Engineer: What surface does this nanobody cover on its target, an antibiotic biosynthesis monooxygenase from Ideonella sp.?

Target: MTPALEDVATTFPDDLAKAVFRVDKFIVPGPSLPAFFAKMHEIQQVVRQMPGCRRDLLLQQSGGAGEFNVVRIIEWASTEAVESAIATMQRRFKEEGFDPTAFFVQHLGAKTDFGLYRVA

Starting nanobody: QVQLVETGGGLVQAGGSLRLSCAASGNISGIGTMGWFRQAPGKQRELVAAITRGGSTNYADSVKGRFTISRDNTKGSVYLQMNSLKPEDTAVYYCAAWDKYDIYNIPGYWGRGTQVTVSS

Co-folded model of the target and the binder:
């Protein structure tokens, strides 16, 4: 397949040393799951095209005792890539007339857990 | 992790004043914008006021001129001065904080809420 793949996630150790991971955990009530996933998939389509986005996974709990039933994991090439992506998403939401706070507050439980991580 | 704790709610007569306080603890260096939401019985949770680290404010139209938001970035605290209270201001008030790396532009952290009741 085509080898010129700057957009493809890499597993080389040096690339992982600079990588940062957003791990965002949500409690999404069952009735809200369809609307929540639909919106998140729209967001993922945009984010996956952004410079420095290597992977974007939206996970639904299938077992275990964890309290969060939805987890999103985004691997970014660098912190700078994350900062640039935030600016882009804010501009796009404003241009679309989308109020993410109103939407997500309606569909989320009482608790979220957002974090930025590096490979240890 | 960030934890938010509200104080200052209570019962007040119409025309009165209350001051809400919210203290953040944990990794407060990762907090960007802070704000207040409210939820009256049977209604959706709505933004009341928000303030950026730089001091820029945003208010719901229904509270402009009556409520003032302020913050102390060093303490990770946010305050809501509520003057000229009306019965329609009765709600549970929630402190909220946006993670500064939040790509969704939604609050990542919420307090448990404090009840404000305005009697006529």

Analyst: Mainly through CDR3, it covers strand residues such as the target's R22, F26 and F114, and neighbouring helices bearing I86, F104 and V105. Every structure and binding outcome here is computed, not measured. Numbering runs sequentially along each chain, without an antibody scheme.

Engineer: Does changing the binder's CDR3, Y to F at position 101 and D to E at position 102, hurt binding?

Analyst: Yes, it hurts predicted binding. Y101 packs against the target's V82, I86 and L116, while D102 grazes R22. The variant has no reliable pose, so its contacts cannot tell us which substitution is responsible.

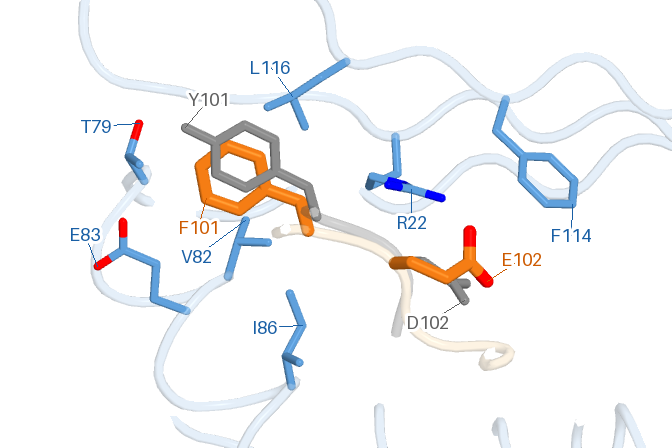
Y to F at position 101 and D to E at position 102 near target R22, V82 and L116, with old side chains gray, new ones orange and target residues blue. Here and below, any dashes link polar atoms that lie close in one sampled model; the description keeps to bonds found in a majority of the models.

Engineer: How do K to L at position 100 and I to F at position 106, both in CDR3, affect the favourability of binding?

Analyst: It rises sharply in the prediction, and this becomes the current lead. Position 100 only brushes the target's I86 either way. Position 106 extends its packing from target F104 to P100, T101, L108 and F114 as well. The larger ring plausibly fills this greasy patch better, though neither substitution is tested alone.

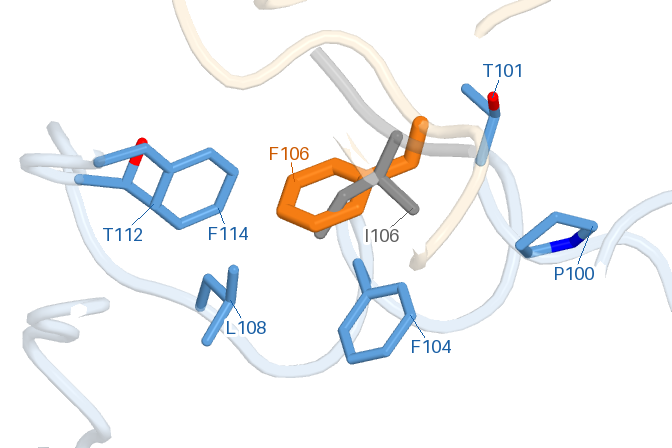
I to F at position 106, beside target F104, L108 and F114.

Engineer: Does Y to R at position 109 improve binding, or is it a liability?

Analyst: It improves predicted binding and is carried forward. The CDR3 tyrosine hardly meets the target, whereas arginine forms a salt bridge with its D113. The binder's framework R45 also gains a hydrogen bond to the target's A110 backbone, so the benefit may be spread out.

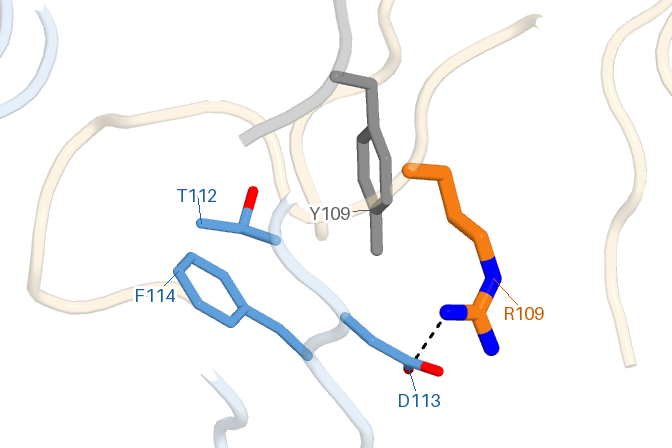
Y to R at position 109, beside target T112, D113 and F114.

Engineer: Can a variant with D to I at position 99 out-bind the current lead?

Analyst: Yes, it is predicted to, and it takes over. This CDR3 residue gives up a salt bridge with the target's R22 and packs on F114 and L116, while the binder's L100 gains a backbone hydrogen bond to R22. Nonpolar packing apparently suits this spot better than charge.

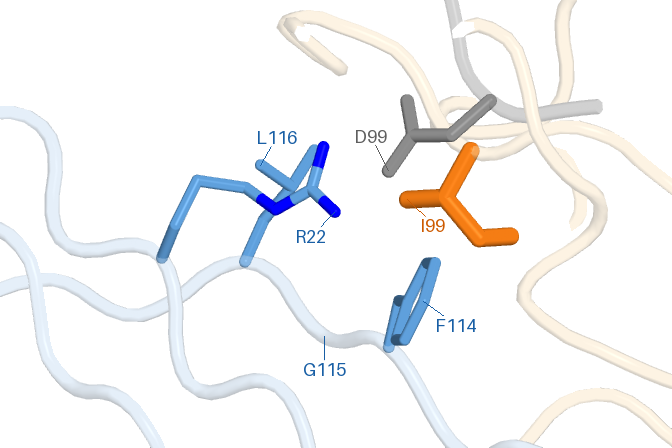
D to I at position 99, beside target R22, F114 and L116.

Engineer: Evaluate Y to F at position 101 with N to Y at position 105: better binder, worse or equivalent?

Analyst: A much worse binder, by prediction. In the current lead, Y101 rests on the target's T79, V82, E83 and L116, and N105 skims Q90 and T101. No dependable pose emerges. Both trials removing the Y101 hydroxyl lose ground, but each carries another substitution, so its role remains uncertain.

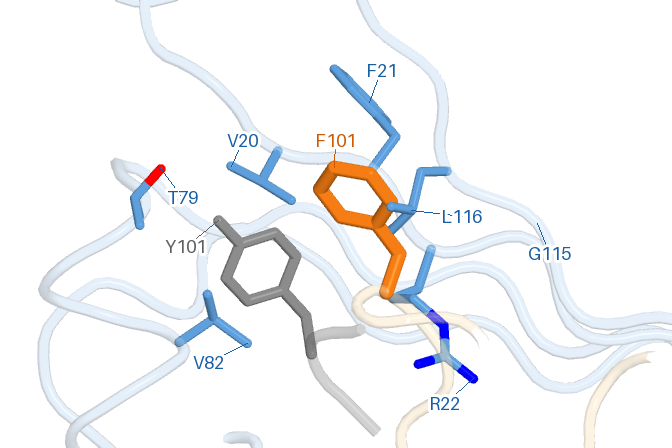
Y to F at position 101, laid onto the earlier design's pose near target T79, V82 and L116.

Engineer: How do N to D at position 58 and Y to L at position 104 alter recognition of the target?

Analyst: Predicted recognition improves, and both are kept. In CDR2, position 58 goes from no stable contact to a hydrogen bond with the target's A4 backbone. In CDR3, leucine loses the tyrosine's hydrogen bond to target R72 and packing on F114, but keeps F26, M40 and F104 and adds I43. Leucine seems suited to that hydrophobic pocket, though either substitution could supply the gain.

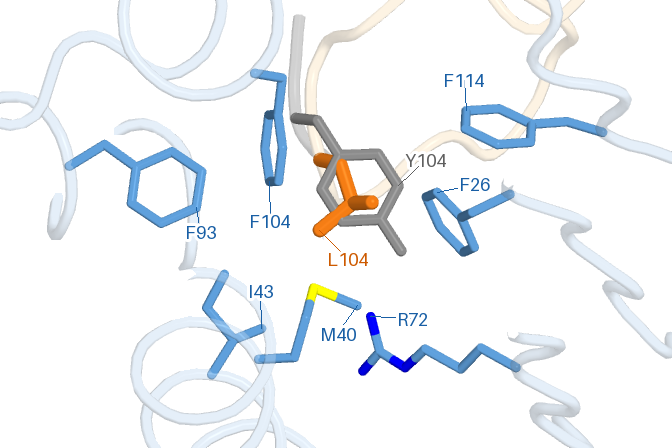
Y to L at position 104, among target F26, M40, I43 and R72.

Engineer: Do G to M at position 30 and G to I at position 108 hurt binding?

Analyst: Yes, predicted binding suffers badly. G30 in CDR1 only grazes the target's L116, but G108 in CDR3 hydrogen-bonds to F114, backbone to backbone. The variant finds no convincing pose. A side chain at 108 might crowd that close pairing, although the methionine cannot be ruled out.

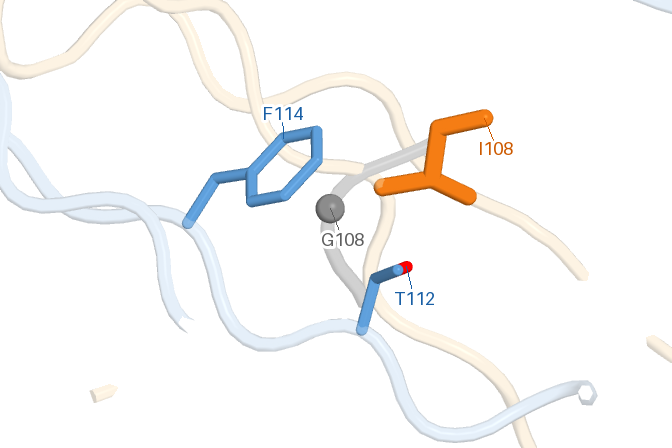
G to I at position 108, laid onto the earlier design's pose near target T112 and F114.

Engineer: What does G to D at position 54 do to the favourability of binding?

Analyst: It drops steeply in the model. The CDR2 glycine lies lightly against the target's E6, while the aspartate hydrogen-bonds to Q106 in a different pose. Repulsion from E6, or losing glycine's backbone flexibility, could disfavour the original arrangement.

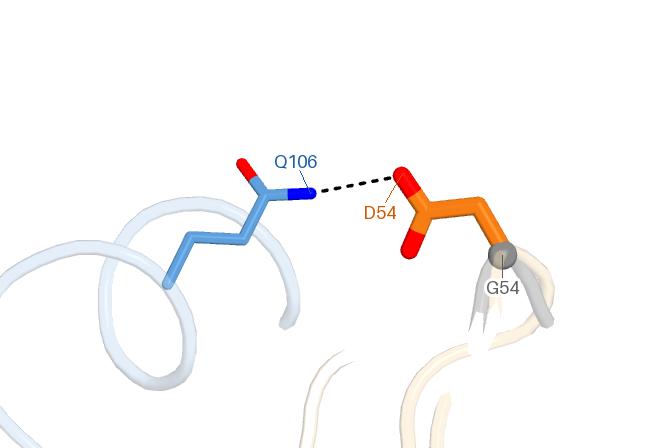
G to D at position 54 near target Q106, with the old binder laid onto the new pose.

Engineer: Are N to T at position 105 and G to T at position 108 an improvement or a liability?

Analyst: A large predicted liability. In the current lead, N105 hydrogen-bonds to the target's P3 backbone and packs on L5, and G108 pairs with F114. No trustworthy pose remains. Threonine's branching could disturb either contact, and this trial cannot separate them.

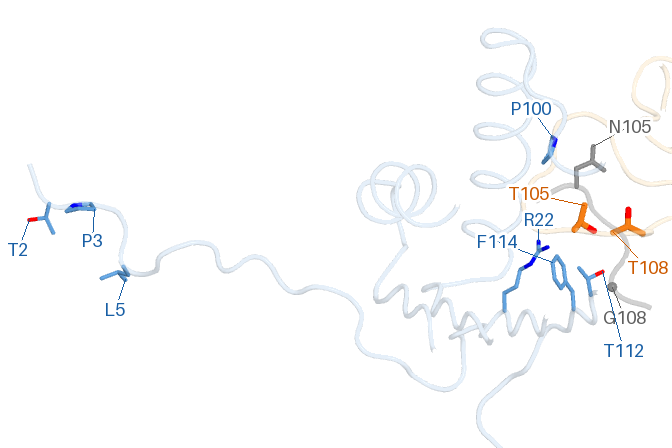
N to T at position 105 and G to T at position 108, near target P3, L5 and F114.

Engineer: With I to D at position 103 and G to L at position 108, can the variant out-bind the current lead?

Analyst: No, it is predicted to fall far short, with no settled pose. The binder's I103 nestles among the target's W76, A85, I86 and M89, where burying a charge should be costly. Leucine may also obstruct the backbone pairing at 108, so either could explain the loss.

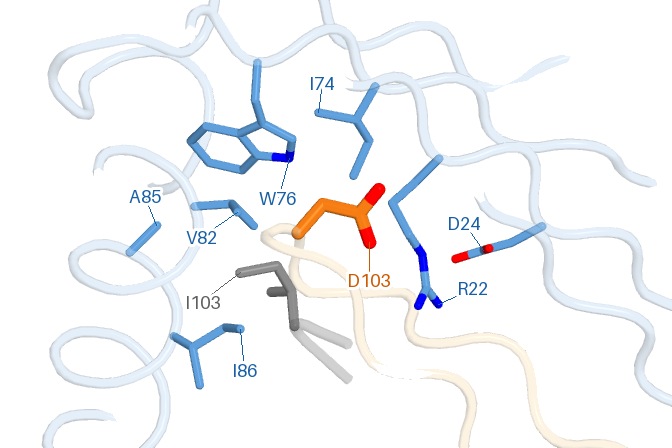
I to D at position 103, laid onto the earlier design's pose near target W76, A85 and I86.

Engineer: Is D to S at position 102 better, worse or equivalent?

Analyst: Worse, according to the prediction. The aspartate forms a salt bridge with the target's R22, despite the like charge of D24 nearby. Serine makes only glancing contact, and the binder's I99 loses its backbone hydrogen bond to R22 and packing on L116. The bridge probably helps seat this stretch of CDR3.

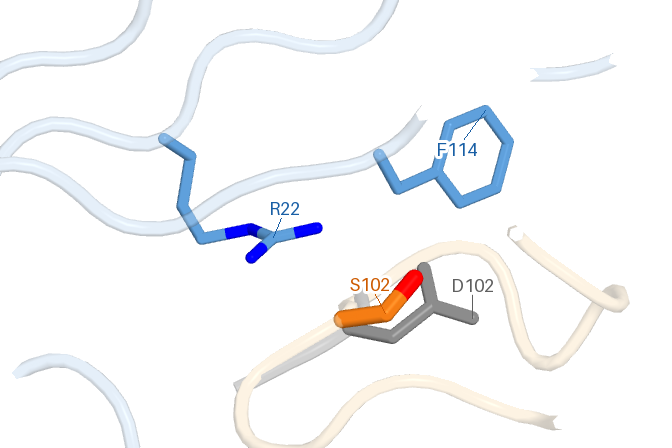
D to S at position 102, beside target R22 and F114.

Engineer: How does P to L at position 107 alter recognition?

Analyst: Modelled recognition worsens greatly, and no pose is credible. The binder's P107 makes a backbone hydrogen bond to the target's T112. Leucine could in principle do the same, so proline's rigid, compact ring may be what matters.

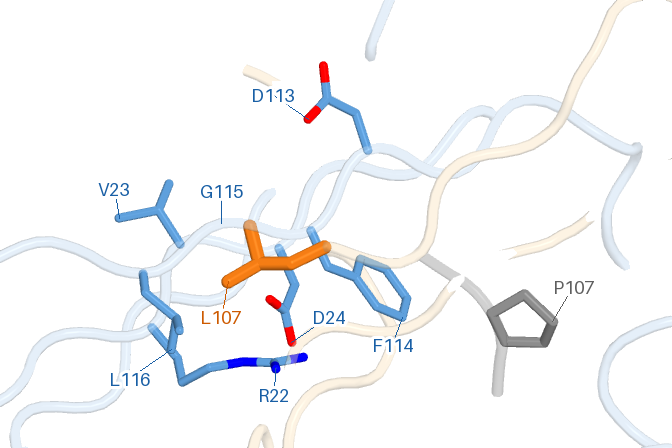
P to L at position 107, laid onto the earlier design's pose near target D24, D113 and F114.

Engineer: Do R to Q at position 53 and Y to N at position 59, both in CDR2, hurt binding?

Analyst: No, predicted binding is essentially unchanged, so the current lead stays. R53 packs on the target's E6 and makes a backbone hydrogen bond to it, while Y59 brushes M1. Neither replacement holds a contact, suggesting these contribute little.

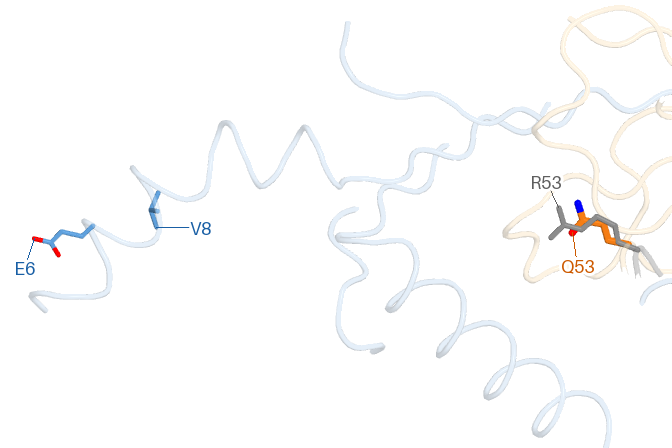
R to Q at position 53, beside target E6 and V8.

Engineer: How is the favourability of binding affected by Y to G at position 59 and R to S at position 109?

Analyst: It is about the same in the prediction, and neither is kept. Glycine drops the faint contact with target M1, and serine gives up the D113 salt bridge, merely grazing T112. That bridge looks dispensable here, so it may not fully explain arginine's earlier advantage over tyrosine.

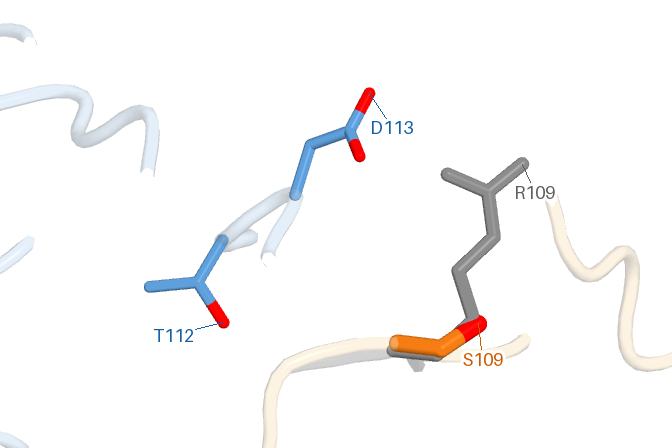
R to S at position 109, beside target T112 and D113.

Engineer: Do T to A at position 52 and F to Y at position 106 help, or are they a liability?

Analyst: Neither; the pair is predicted to be neutral and is not adopted. Alanine sheds CDR2's slight contacts with target A4 and E6. Tyrosine loses target T101 but retains F104, V105, L108, T112 and F114, so the patch seems to accept either ring.

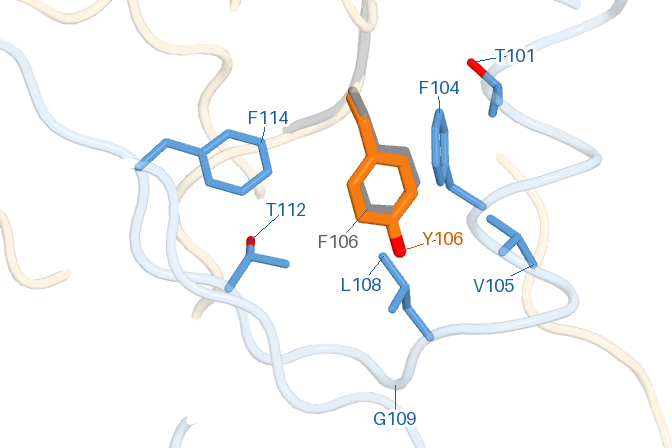
F to Y at position 106, beside target F104, V105, L108 and F114.

Engineer: Can F to R at position 106 out-bind the current lead?

Analyst: No, its predicted binding falls far short. Arginine holds none of the ring's contacts, and the binder adopts another pose. A flexible, charged side chain is probably a poor match for this largely nonpolar patch.

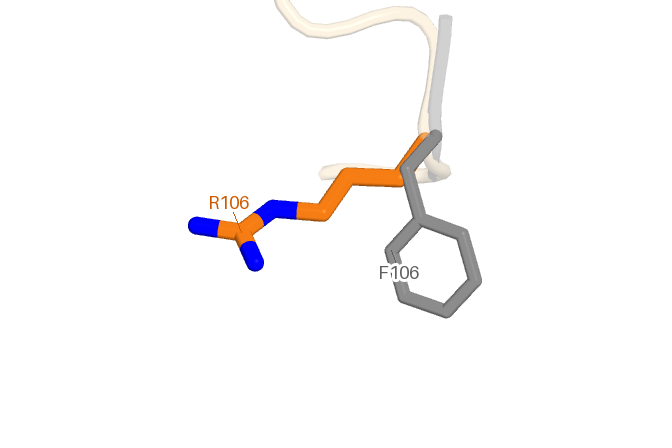
F to R at position 106, with the old binder laid onto the new pose and no target residue near enough to draw.

Engineer: Which design is best overall?

Analyst: The one from trial 6, with a confidently modelled interface and far better predicted binding than the start. It carries D58, I99, L100, L104, F106 and R109.

Final nanobody: QVQLVETGGGLVQAGGSLRLSCAASGNISGIGTMGWFRQAPGKQRELVAAITRGGSTDYADSVKGRFTISRDNTKGSVYLQMNSLKPEDTAVYYCAAWILYDILNFPGRWGRGTQVTVSS

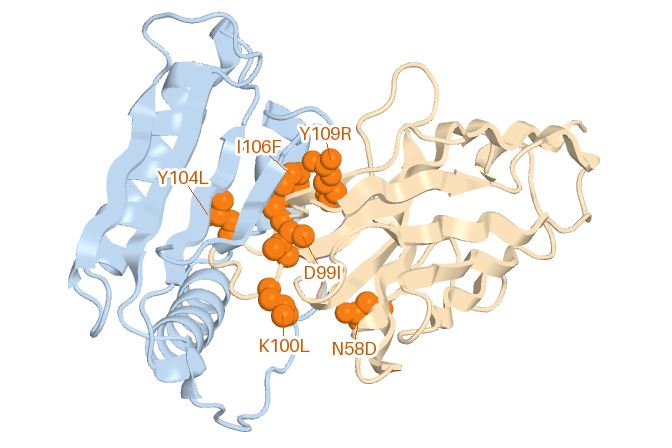
The final complex, with the target pale blue, the binder pale orange and side chains that differ from the start as orange spheres.

Engineer: What does this target want from a binder?

Analyst: The predictions favor a largely hydrophobic CDR3: isoleucine at 99 against target F114 and L116, isoleucine at 103 by W76 and I86, leucine at 104 by F26 and M40, and an aromatic ring at 106 by F104 and L108. They also favor D102 facing target R22, and proline at 107. Keeping Y101, I103, N105 and G108 is prudent, although they are only ever changed alongside another residue. Positions 52, 53, 59 and 109 appear more tolerant. Avoid arginine at 106 and aspartate at 54, and be wary of charge at 103 or any side chain at 108.